Target, the Ltp-like HTH region domain-containing protein from Oceanobacillus (a putative host cell surface-exposed lipoprotein): MSVSQENAIRQAESYLDFSAFSKSGLIEQLEYEGFSKEDATFAVENIEVDWRAQAVLHAESYLDFSGFSRSGLIDQLLYEGHSEADANYAAEQVGL

Starting antibody Fv, numbered sequentially along each chain: VH: EVQLVESGGALVQPGRSLRLSCAASGFTIGNSDMHWVRQAPGKGLEWVSGIMAFDGFIGYADSVKGRFTISRDNAKNSLYLQVNSLRAEDTALYYCVKDERITLGSSYTVLLFSYWGQGTLVTVSS VL: DIVMTQFPLSLPVTPGEPASISCRSSQSLVRVSGANLLDWYLQKPGQSPQLLIYLASNRYSGVPDRFSGSGSGTDFTLKISRVEAEDVGVYYCMQYYSGRTFGQGTRLEIK

In silico complex, binder last:
């Protein structure tokens, strides 16, 4: 594992300490930070993350700011890159 | 050490505008959900607006929609609330609030209003 | 919208005695996980609010163990086992099941 790959992993773990992400959203956040797509993808694929649980946390974050219909919340989570299955699961878990 | 310092509150006439500021230190403002909460004199607390970490999703209370605009400037590590068309009922102490993520056990994560500034006072008076 | 109702609104207490504050929500605050999305805050005179209890029953860091929270669903209680002079202030419950809504506050005073 290269130094660049190790740094990308540490940054990914740090981002997850601050907020919820979809898999593709975390890769994009790492690219925004300046990591190559290859290193960002490697990092996100080499950390242990429950992406379904991330969708639930993300849904709860949105509910802090606004009420949502079930379909509206699912659409927002899909826009953020969560899978349809995870977005539906998250909507159910937050009572929508 | 997390610190939040609000400024920009003033005594103004109805219909005027103000820009409230919150200077943050001890953390990167773009990595946290940030909120404004207000308290009218002798009254309770009311959530006003918030901006989500990273993607910047924005919420407003119904009482301020269309009149207030929340924003942040990551380069200055600051949160703003543009308060337009001020009314007497907007008279309040305005707090800047940072959330904190808390994980309980293996699966429960919540976002708590753990850090509050000292507030900046807006008085709207004829 | 979720309405939060606190009682009593005013609570005079003799130092050293217990105190109990109630909070009721217009709908259940329980997620499928079983978590109750209800927090308690104290605002001391001239100060900003400070978090006391989160998820109905968990003490926030640095909060004395004389403070405890209980309840589930729509009915929640904050208890102070022995009131001290520094506990004077206004206590707020807040729901965050959908949006964030505070109760109207309970003013605790030493009599």
């Amino acid at each position: 594992m290269s130094v660049s790959q190790e740094n990308a992993i540490r940054q990914a773990e740090s981002y997850l300490d601050f907020s919820a992400f979809s898999k593709s959203g975390l890769i994009e956040q790492l690219e925004y930070e300046g990591f190559s797509k290859e290193d960002a993808t490697f990092a996100v694929e080499n950390i242990e993350v429950d992406w379904r649980a991330q969708a639930v946390l993300h849904a709860e974050s949105y509910l802090d700011f606004s009420g949502f219909s079930r379909s509206g919340l699912i659409d927002q989570l899909l826009y953020e890159g969560h899978s349809e299955a995870d977005a539906n699961y998250a909507a159910e878990q937050v009572g929508l | 050490e997390v610190q939040l310092v609000e400024s920009g509150g003033a005594l103004v006439q109805p219909g005027r505008s103000l820009r409230l500021s919150c200077a943050a230190s001890g953390f990167t403002i773009g990595n946290s959900d940030m909120h404004w909460v207000r308290q009218a004199p002798g009254k309770g607390l009311e959530w006003v607006s918030g901006i989500m970490a990273f993607d910047g999703f924005i919420g407003y209370a119904d009482s301020v929609k269309g009149r207030f605009t929340i924003s942040r400037d990551n380069a200055k590590n600051s949160l703003y609330l543009q308060v337009n068309s001020l009314r007497a009922e907007d008279t309040a102490l305005y707090y800047c609030v940072k959330d904190e993520r808390i994980t309980l056990g293996s699966s429960y994560t919540v976002l708590l209003f753990s850090y509050w500034g000292q507030g900046t006072l807006v008085t709207v008076s004829s | 919208d979720i309405v939060m109702t606190q009682f009593p609104l005013s609570l005079p207490v003799t130092p050293g005695e217990p105190a109990s504050i109630s909070c009721r929500s217009s709908q259940s605050l329980v997620r499928v996980s079983g978590a109750n999305l209800l927090d308690w805050y104290l605002q001391k005179p001239g100060q900003s609010p400070q978090l006391l209890i989160y998820l109905a029953s968990n003490r926030y860091s640095g909060v004395p163990d004389r403070f405890s929270g209980s309840g589930s669903g729509t009915d929640f209680t904050l208890k102070i086992s022995r009131v001290e002079a520094e506990d004077v202030g206004v206590y707020y419950c807040m729901q965050y099941y959908s949006g964030r809504t505070f109760g109207q506050g309970t003013r605790l005073e030493i009599k």

All structures and changes in binding were computational predictions, and none was confirmed by measurement.

## Trial 1

Mutating heavy phenylalanine 54 to leucine greatly weakened predicted binding relative to the parent, here the starting design. This CDR-H2 ring had rested against target Tyr15, Phe18, Ser19, Phe21 and Gln29. The variant could not be placed reliably on the target, which suggested that a smaller aliphatic side chain was a poor substitute on this aromatic patch.

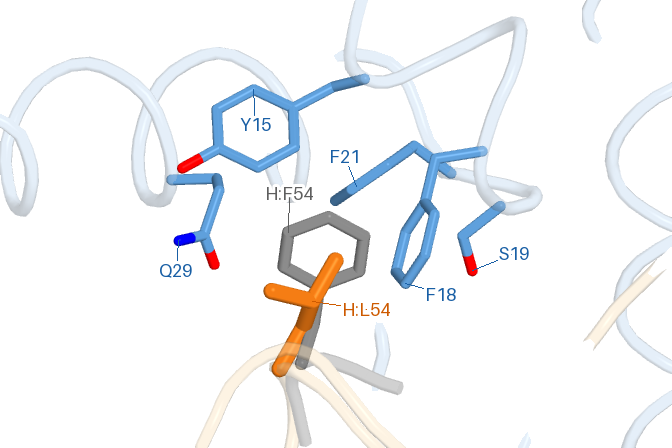
Heavy phenylalanine 54 (gray, old) to leucine (orange, new), with target Tyr15, Phe18, Ser19, Phe21 and Gln29 in blue. Dashes in these pictures mark polar contacts in a single prediction; the description keeps to bonds found in a majority of the models.

## Trial 2

For heavy serine 106 to proline, predicted affinity rose, and the variant became the parent. Neither residue kept a steady hold on the target, so contacts did not explain the gain. Proline restricts the backbone and may have steadied CDR-H3.

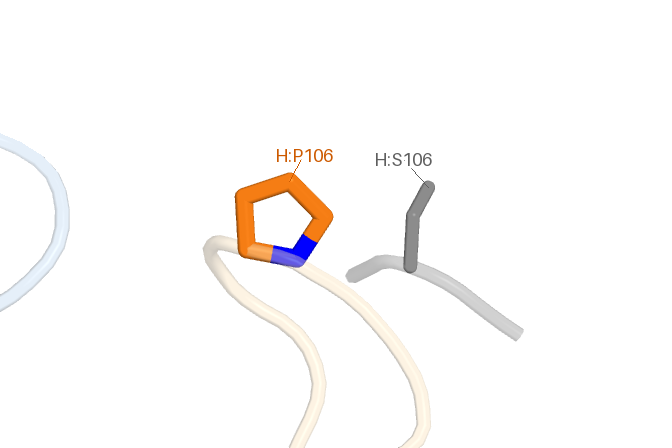
Heavy serine 106 to proline, with the old binder overlaid on the new pose and no target residue near enough to draw.

## Trial 3

The computed effect of heavy aspartate 55 to threonine with heavy serine 107 to valine was detrimental. Heavy Thr55 removed a negative charge near target Glu80 but gave up a hydrogen bond to target Tyr62. In CDR-H3, heavy Val107 lost serine's glancing contact with target Ala53 and Leu57. The missing bond may have mattered most, although light Val32 gained a backbone hydrogen bond with target Gln93.

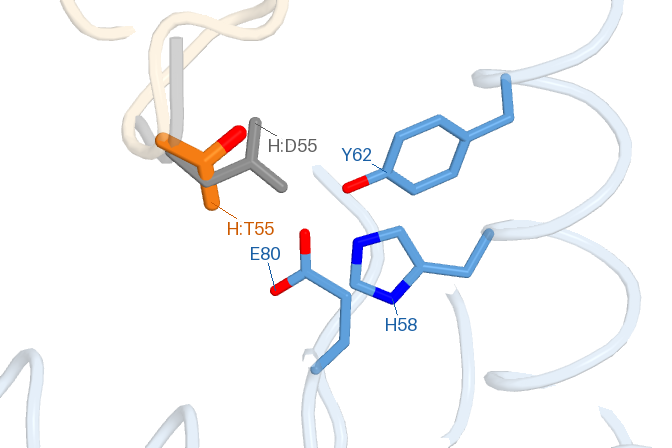
Heavy aspartate 55 to threonine, with target His58, Tyr62 and Glu80.

## Trial 4

The binder carrying heavy asparagine 31 to phenylalanine and heavy tyrosine 108 to phenylalanine was predicted to outperform the parent, and both mutations were kept. In CDR-H1, heavy Asn31 had touched only target Phe18, whereas the new ring also reached target Tyr15. Heavy position 108 grazed target Leu57 before and after. Added aromatic packing was the likelier cause, though neither mutation was tested alone.

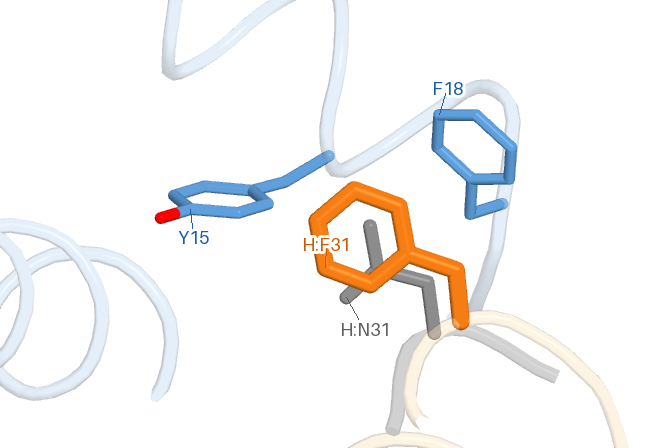
Heavy asparagine 31 to phenylalanine, with target Tyr15 and Phe18.

## Trial 5

Taking on heavy phenylalanine 54 to methionine, heavy arginine 101 to histidine, heavy serine 107 to leucine and light serine 98 to methionine brought a large predicted loss of binding. Heavy Met54 no longer reached target Phe18 or Gln29. Heavy His101 bonded to the backbone of target Phe18 but left target Ser19. Heavy Leu107 stayed against target Ala53, and light Met98 settled against target Leu63 and Gly67.

Elsewhere, heavy Phe57 lost target Gln76, and heavy Asp99 came near the like-charged target Asp64. The missing ring at heavy 54 was a plausible cause among several.

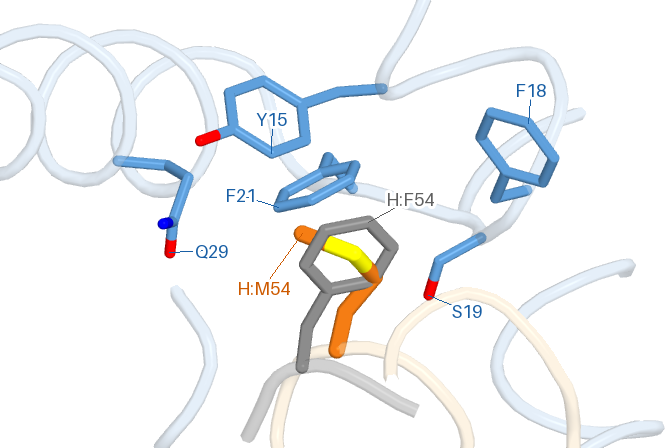
Heavy phenylalanine 54 to methionine, with target Tyr15, Phe18, Ser19, Phe21 and Gln29.

## Trial 6

Together, heavy aspartate 99 to alanine, light valine 32 to proline, light serine 33 to asparagine and light serine 98 to valine were a predicted upgrade to binding, and all were carried forward. In CDR-L1, light Pro32 extended valine's contact with target Gln93 to target Val94 and Gly95. Heavy 99 and light 33 made no lasting contact in either form, and light 98 remained marginal. Heavy Phe57 gained target Ser66, while heavy Trp47 lost target Phe65.

Broader proline packing or removal of an acid near an acidic target surface could have helped, but their contributions were not separated.

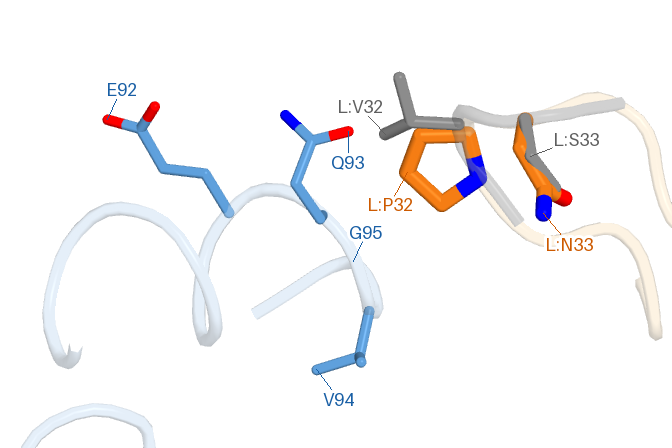
Light valine 32 to proline and light serine 33 to asparagine, with target Glu92, Gln93, Val94 and Gly95.

## Trial 7

Mutating heavy glycine 50 to methionine, heavy phenylalanine 54 to leucine, heavy proline 106 to tryptophan and heavy serine 107 to tyrosine sharply weakened predicted binding. No dependable pose emerged. In the parent, heavy Gly50 had bordered target Phe65, and heavy Pro106 and Ser107 had lain along the target helix bearing Ala53, Val56 and Leu57. Added bulk may have crowded these sites, but the leucine mutation had already been damaging alone.

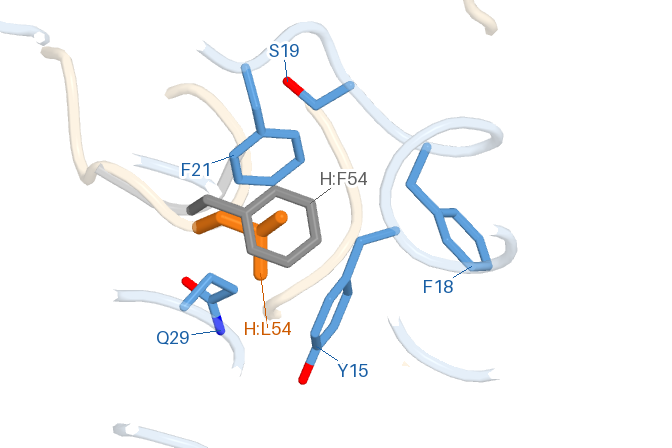
Heavy phenylalanine 54 to leucine, overlaid on the parent's pose, with target Tyr15, Phe18, Ser19, Phe21 and Gln29.

## Trial 8

With heavy aspartate 55 to threonine, heavy glycine 59 to threonine, light leucine 37 to isoleucine and light tyrosine 97 to leucine, computed affinity fell steeply. Heavy Thr55 touched target Glu80 but again lacked the bond to target Tyr62. Both light mutations shed faint contacts, light Arg31 let go of target Val94, and heavy Phe57 lost target Ser66. New packing by heavy Thr59 against target Phe65 and Ser66, and by heavy Leu111 against target Asp64, apparently did not compensate.

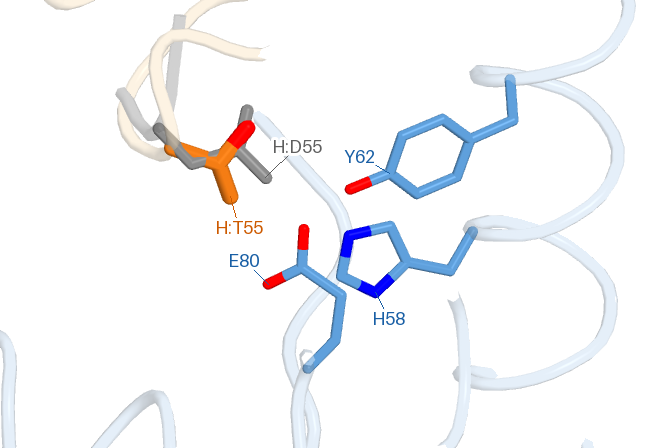
Heavy aspartate 55 to threonine, beside target His58, Tyr62 and Glu80.

## Trial 9

For light leucine 37 to tyrosine, little effect on affinity was predicted, and the parent was retained. Leucine had only brushed target Glu60, whereas tyrosine formed a hydrogen bond with it, and heavy Asp55 gained packing against target Glu80. However, light Arg31 lost its packing and backbone bond with target Val94, so gains and losses may have cancelled.

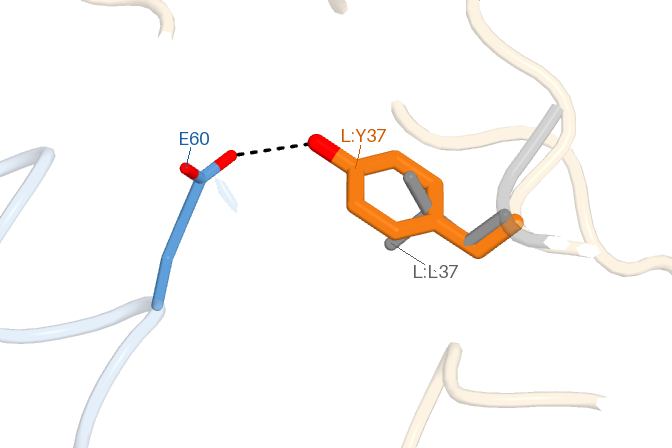
Light leucine 37 to tyrosine, with target Glu60.

## Trial 10

The binder carrying heavy phenylalanine 54 to leucine, heavy aspartate 55 to proline, light arginine 31 to proline and light leucine 37 to phenylalanine fell far short of the parent in modelled binding. Its placement was uncertain. The mutations removed the ring at heavy 54, the hydrogen-bond partner of target Tyr62 and the arginine salt-bridged to target Glu60. Any of these losses could have contributed.

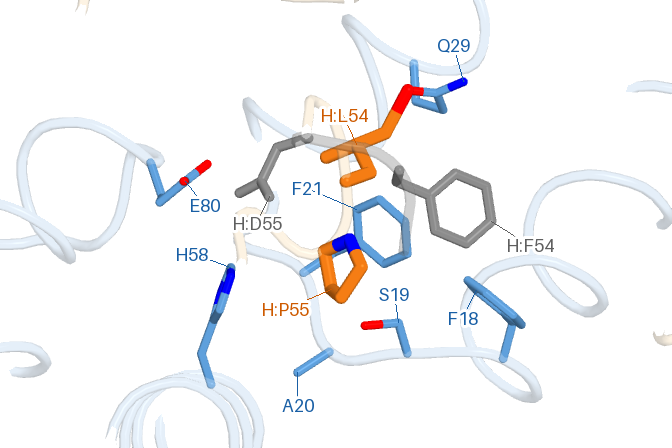
Heavy phenylalanine 54 to leucine and heavy aspartate 55 to proline, with target residues including Phe18, Phe21, Gln29 and Glu80.

## Trial 11

Changing light tyrosine 96 to histidine left predicted binding about the same, and the parent stayed. Both rings merely skimmed target Asp64, suggesting that this CDR-L3 position contributed little directly.

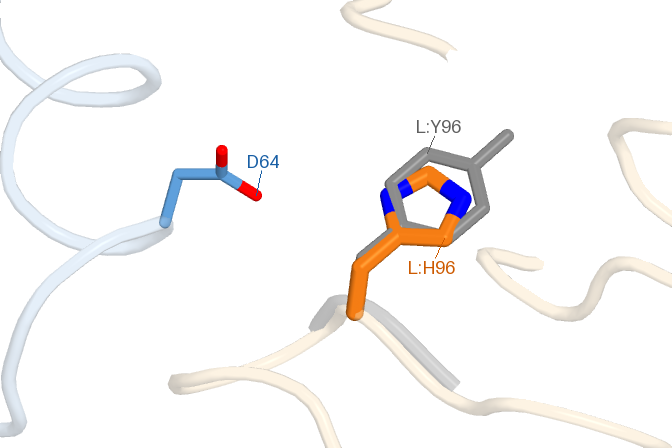
Light tyrosine 96 to histidine, with target Asp64.

## Trial 12

Heavy phenylalanine 57 to tyrosine was a roughly neutral mutation for predicted binding and was not kept. The CDR-H2 ring still lay against target Tyr62, Phe65, Phe68 and Gln76, and its contact with target Ser66 became a hydrogen bond. That bond may only have repaid the cost of taking a hydroxyl out of water.

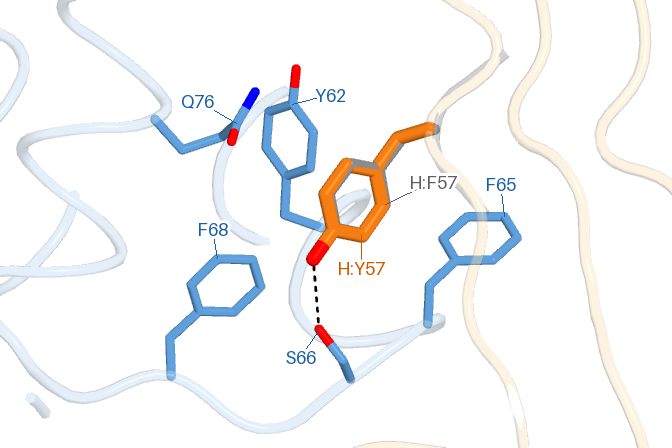
Heavy phenylalanine 57 to tyrosine, with target Tyr62, Phe65, Ser66, Phe68 and Gln76.

## Trial 13

After heavy leucine 111 to asparagine and light valine 30 to leucine, computed binding was essentially unchanged, so the parent was retained. Heavy 111 went from grazing target Ser61 and Asp64 to grazing only the latter, and light 30 had no persistent contact either way. Both positions appeared peripheral.

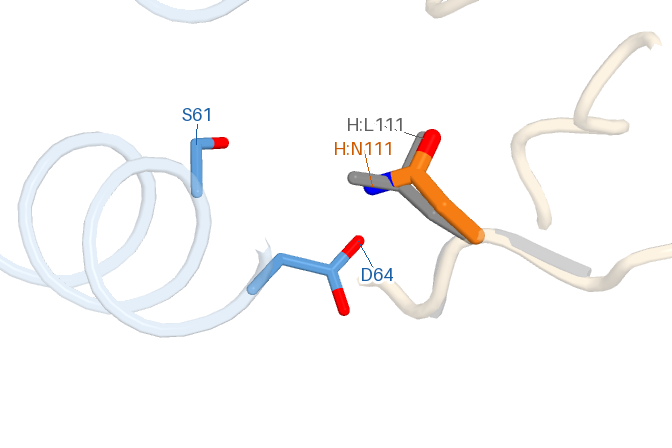
Heavy leucine 111 to asparagine, with target Ser61 and Asp64.

## Trial 14

For heavy phenylalanine 31 to isoleucine with heavy glycine 50 to serine, predicted affinity dropped sharply. There was no trustworthy pose from which to read new contacts. Branched isoleucine may have fitted target Tyr15 and Phe18 less well than a flat ring, or serine may have crowded target Phe65.

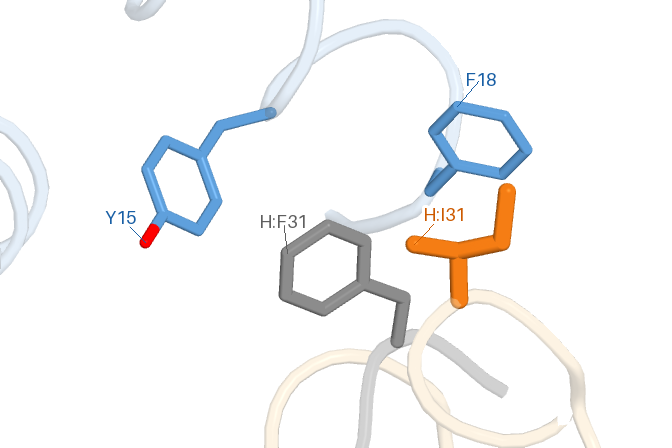
Heavy phenylalanine 31 to isoleucine, with target Tyr15 and Phe18.

## Trial 15

The modelled effect of heavy phenylalanine 54 to tryptophan on affinity was strongly detrimental. Tryptophan kept target Tyr15, Ser19, Phe21 and Gln29 but lost target Phe18, and heavy Phe31 separated from target Tyr15. The site seemed to depend on ring size and shape as well as aromatic character.

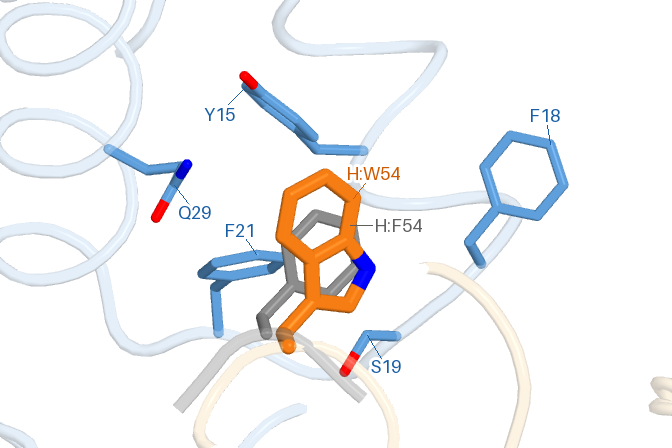
Heavy phenylalanine 54 to tryptophan, with target Tyr15, Phe18, Ser19, Phe21 and Gln29.

## Trial 16

The binder carrying heavy glycine 50 to tyrosine and light arginine 31 to histidine was predicted to underperform the parent by a wide margin. It could not be positioned with confidence. Histidine, shorter and mostly uncharged, was unlikely to reproduce arginine's salt bridge to target Glu60 and bond to the backbone of target Val94. Tyrosine may also have lacked room beside target Phe65.

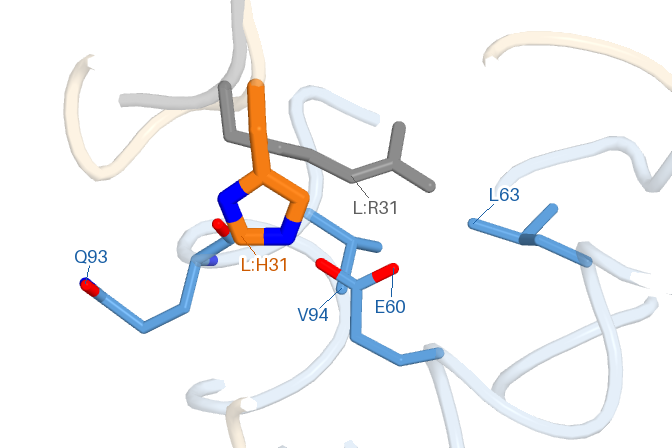
Light arginine 31 to histidine, overlaid on the parent's pose, with target Glu60, Leu63, Gln93 and Val94.

## Trial 17

Taking on heavy phenylalanine 54 to leucine and heavy arginine 101 to lysine gave a predicted loss of binding, and neither was kept. Heavy Leu54 held target Tyr15, Ser19 and Phe21 but, like methionine, missed target Phe18 and Gln29. Heavy Lys101 traded packing against target Phe18 and Ser19 for a bond to the backbone of target Asp17, and heavy Phe57 lost target Gln76. Reduced coverage of target Phe18 probably contributed. The loss was milder than in trial 1, but the parent also differed, so lysine could not be credited.

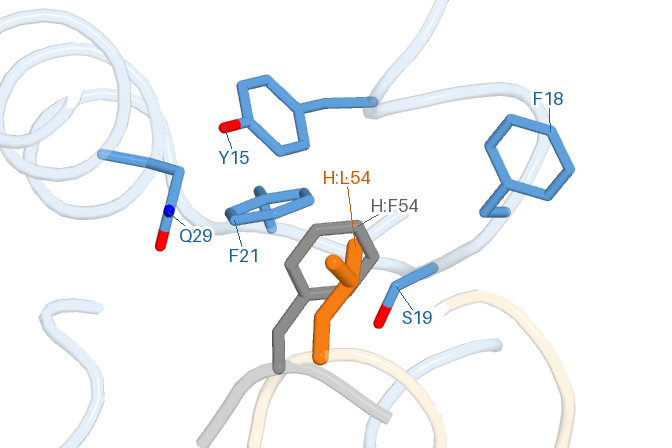
Heavy phenylalanine 54 to leucine, beside target Tyr15, Phe18, Ser19, Phe21 and Gln29.

## Best design and target preferences

The best design came from trial 6 and was predicted to bind far better than the start, with a confidently modelled interface. It carried heavy Phe31, Ala99, Pro106 and Phe108, and light Pro32, Asn33 and Val98.

Final sequence: VH: EVQLVESGGALVQPGRSLRLSCAASGFTIGFSDMHWVRQAPGKGLEWVSGIMAFDGFIGYADSVKGRFTISRDNAKNSLYLQVNSLRAEDTALYYCVKAERITLGPSFTVLLFSYWGQGTLVTVSS VL: DIVMTQFPLSLPVTPGEPASISCRSSQSLVRPNGANLLDWYLQKPGQSPQLLIYLASNRYSGVPDRFSGSGSGTDFTLKISRVEAEDVGVYYCMQYYVGRTFGQGTRLEIK

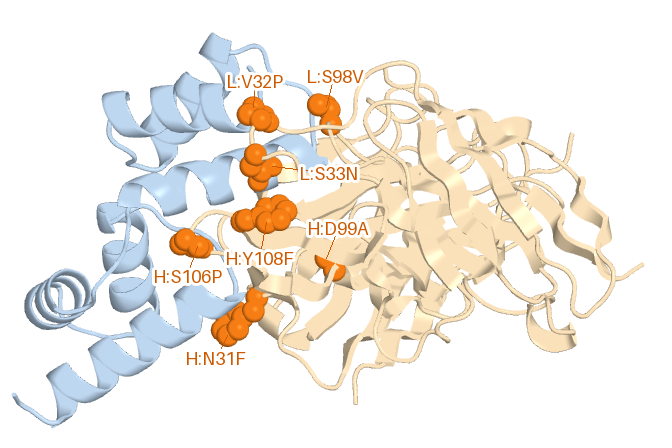
The final complex, with the target pale blue, the binder pale orange and side chains that differ from the start as orange spheres.

The predictions favored aromatic packing around target Tyr15 and Phe18. Phenylalanine at heavy 54 was the clearest preference: every variant replacing it fared worse, and each with a usable pose lost that position's contact with target Phe18. Heavy Phe31 and Arg101 covered the same patch. Around target Tyr62 and Phe65, heavy 57 accepted phenylalanine or tyrosine, and heavy Asp55 supplied an apparently useful hydrogen bond. Heavy Asp33, His35 and Met52 also met target Phe65 but were never varied.

On the acidic face, the favored design paired light Arg31 with target Glu60 and light Arg100 with target Asp64, while light Gly99 bonded to the backbone of target Leu63. None was tested alone. Proline was favored at heavy 106 and, within a group of mutations, at light 32.

The predictions argued against leucine, methionine or tryptophan at heavy 54. Less directly, through combined mutations, they argued against enlarging heavy Gly50 or replacing heavy Asp55 or light Arg31. Extra hydrogen bonds from light 37 or heavy 57 brought no clear predicted gain, so the preferred binder kept closely fitted rings on the target's aromatic patches and arginines beside target Glu60 and Asp64.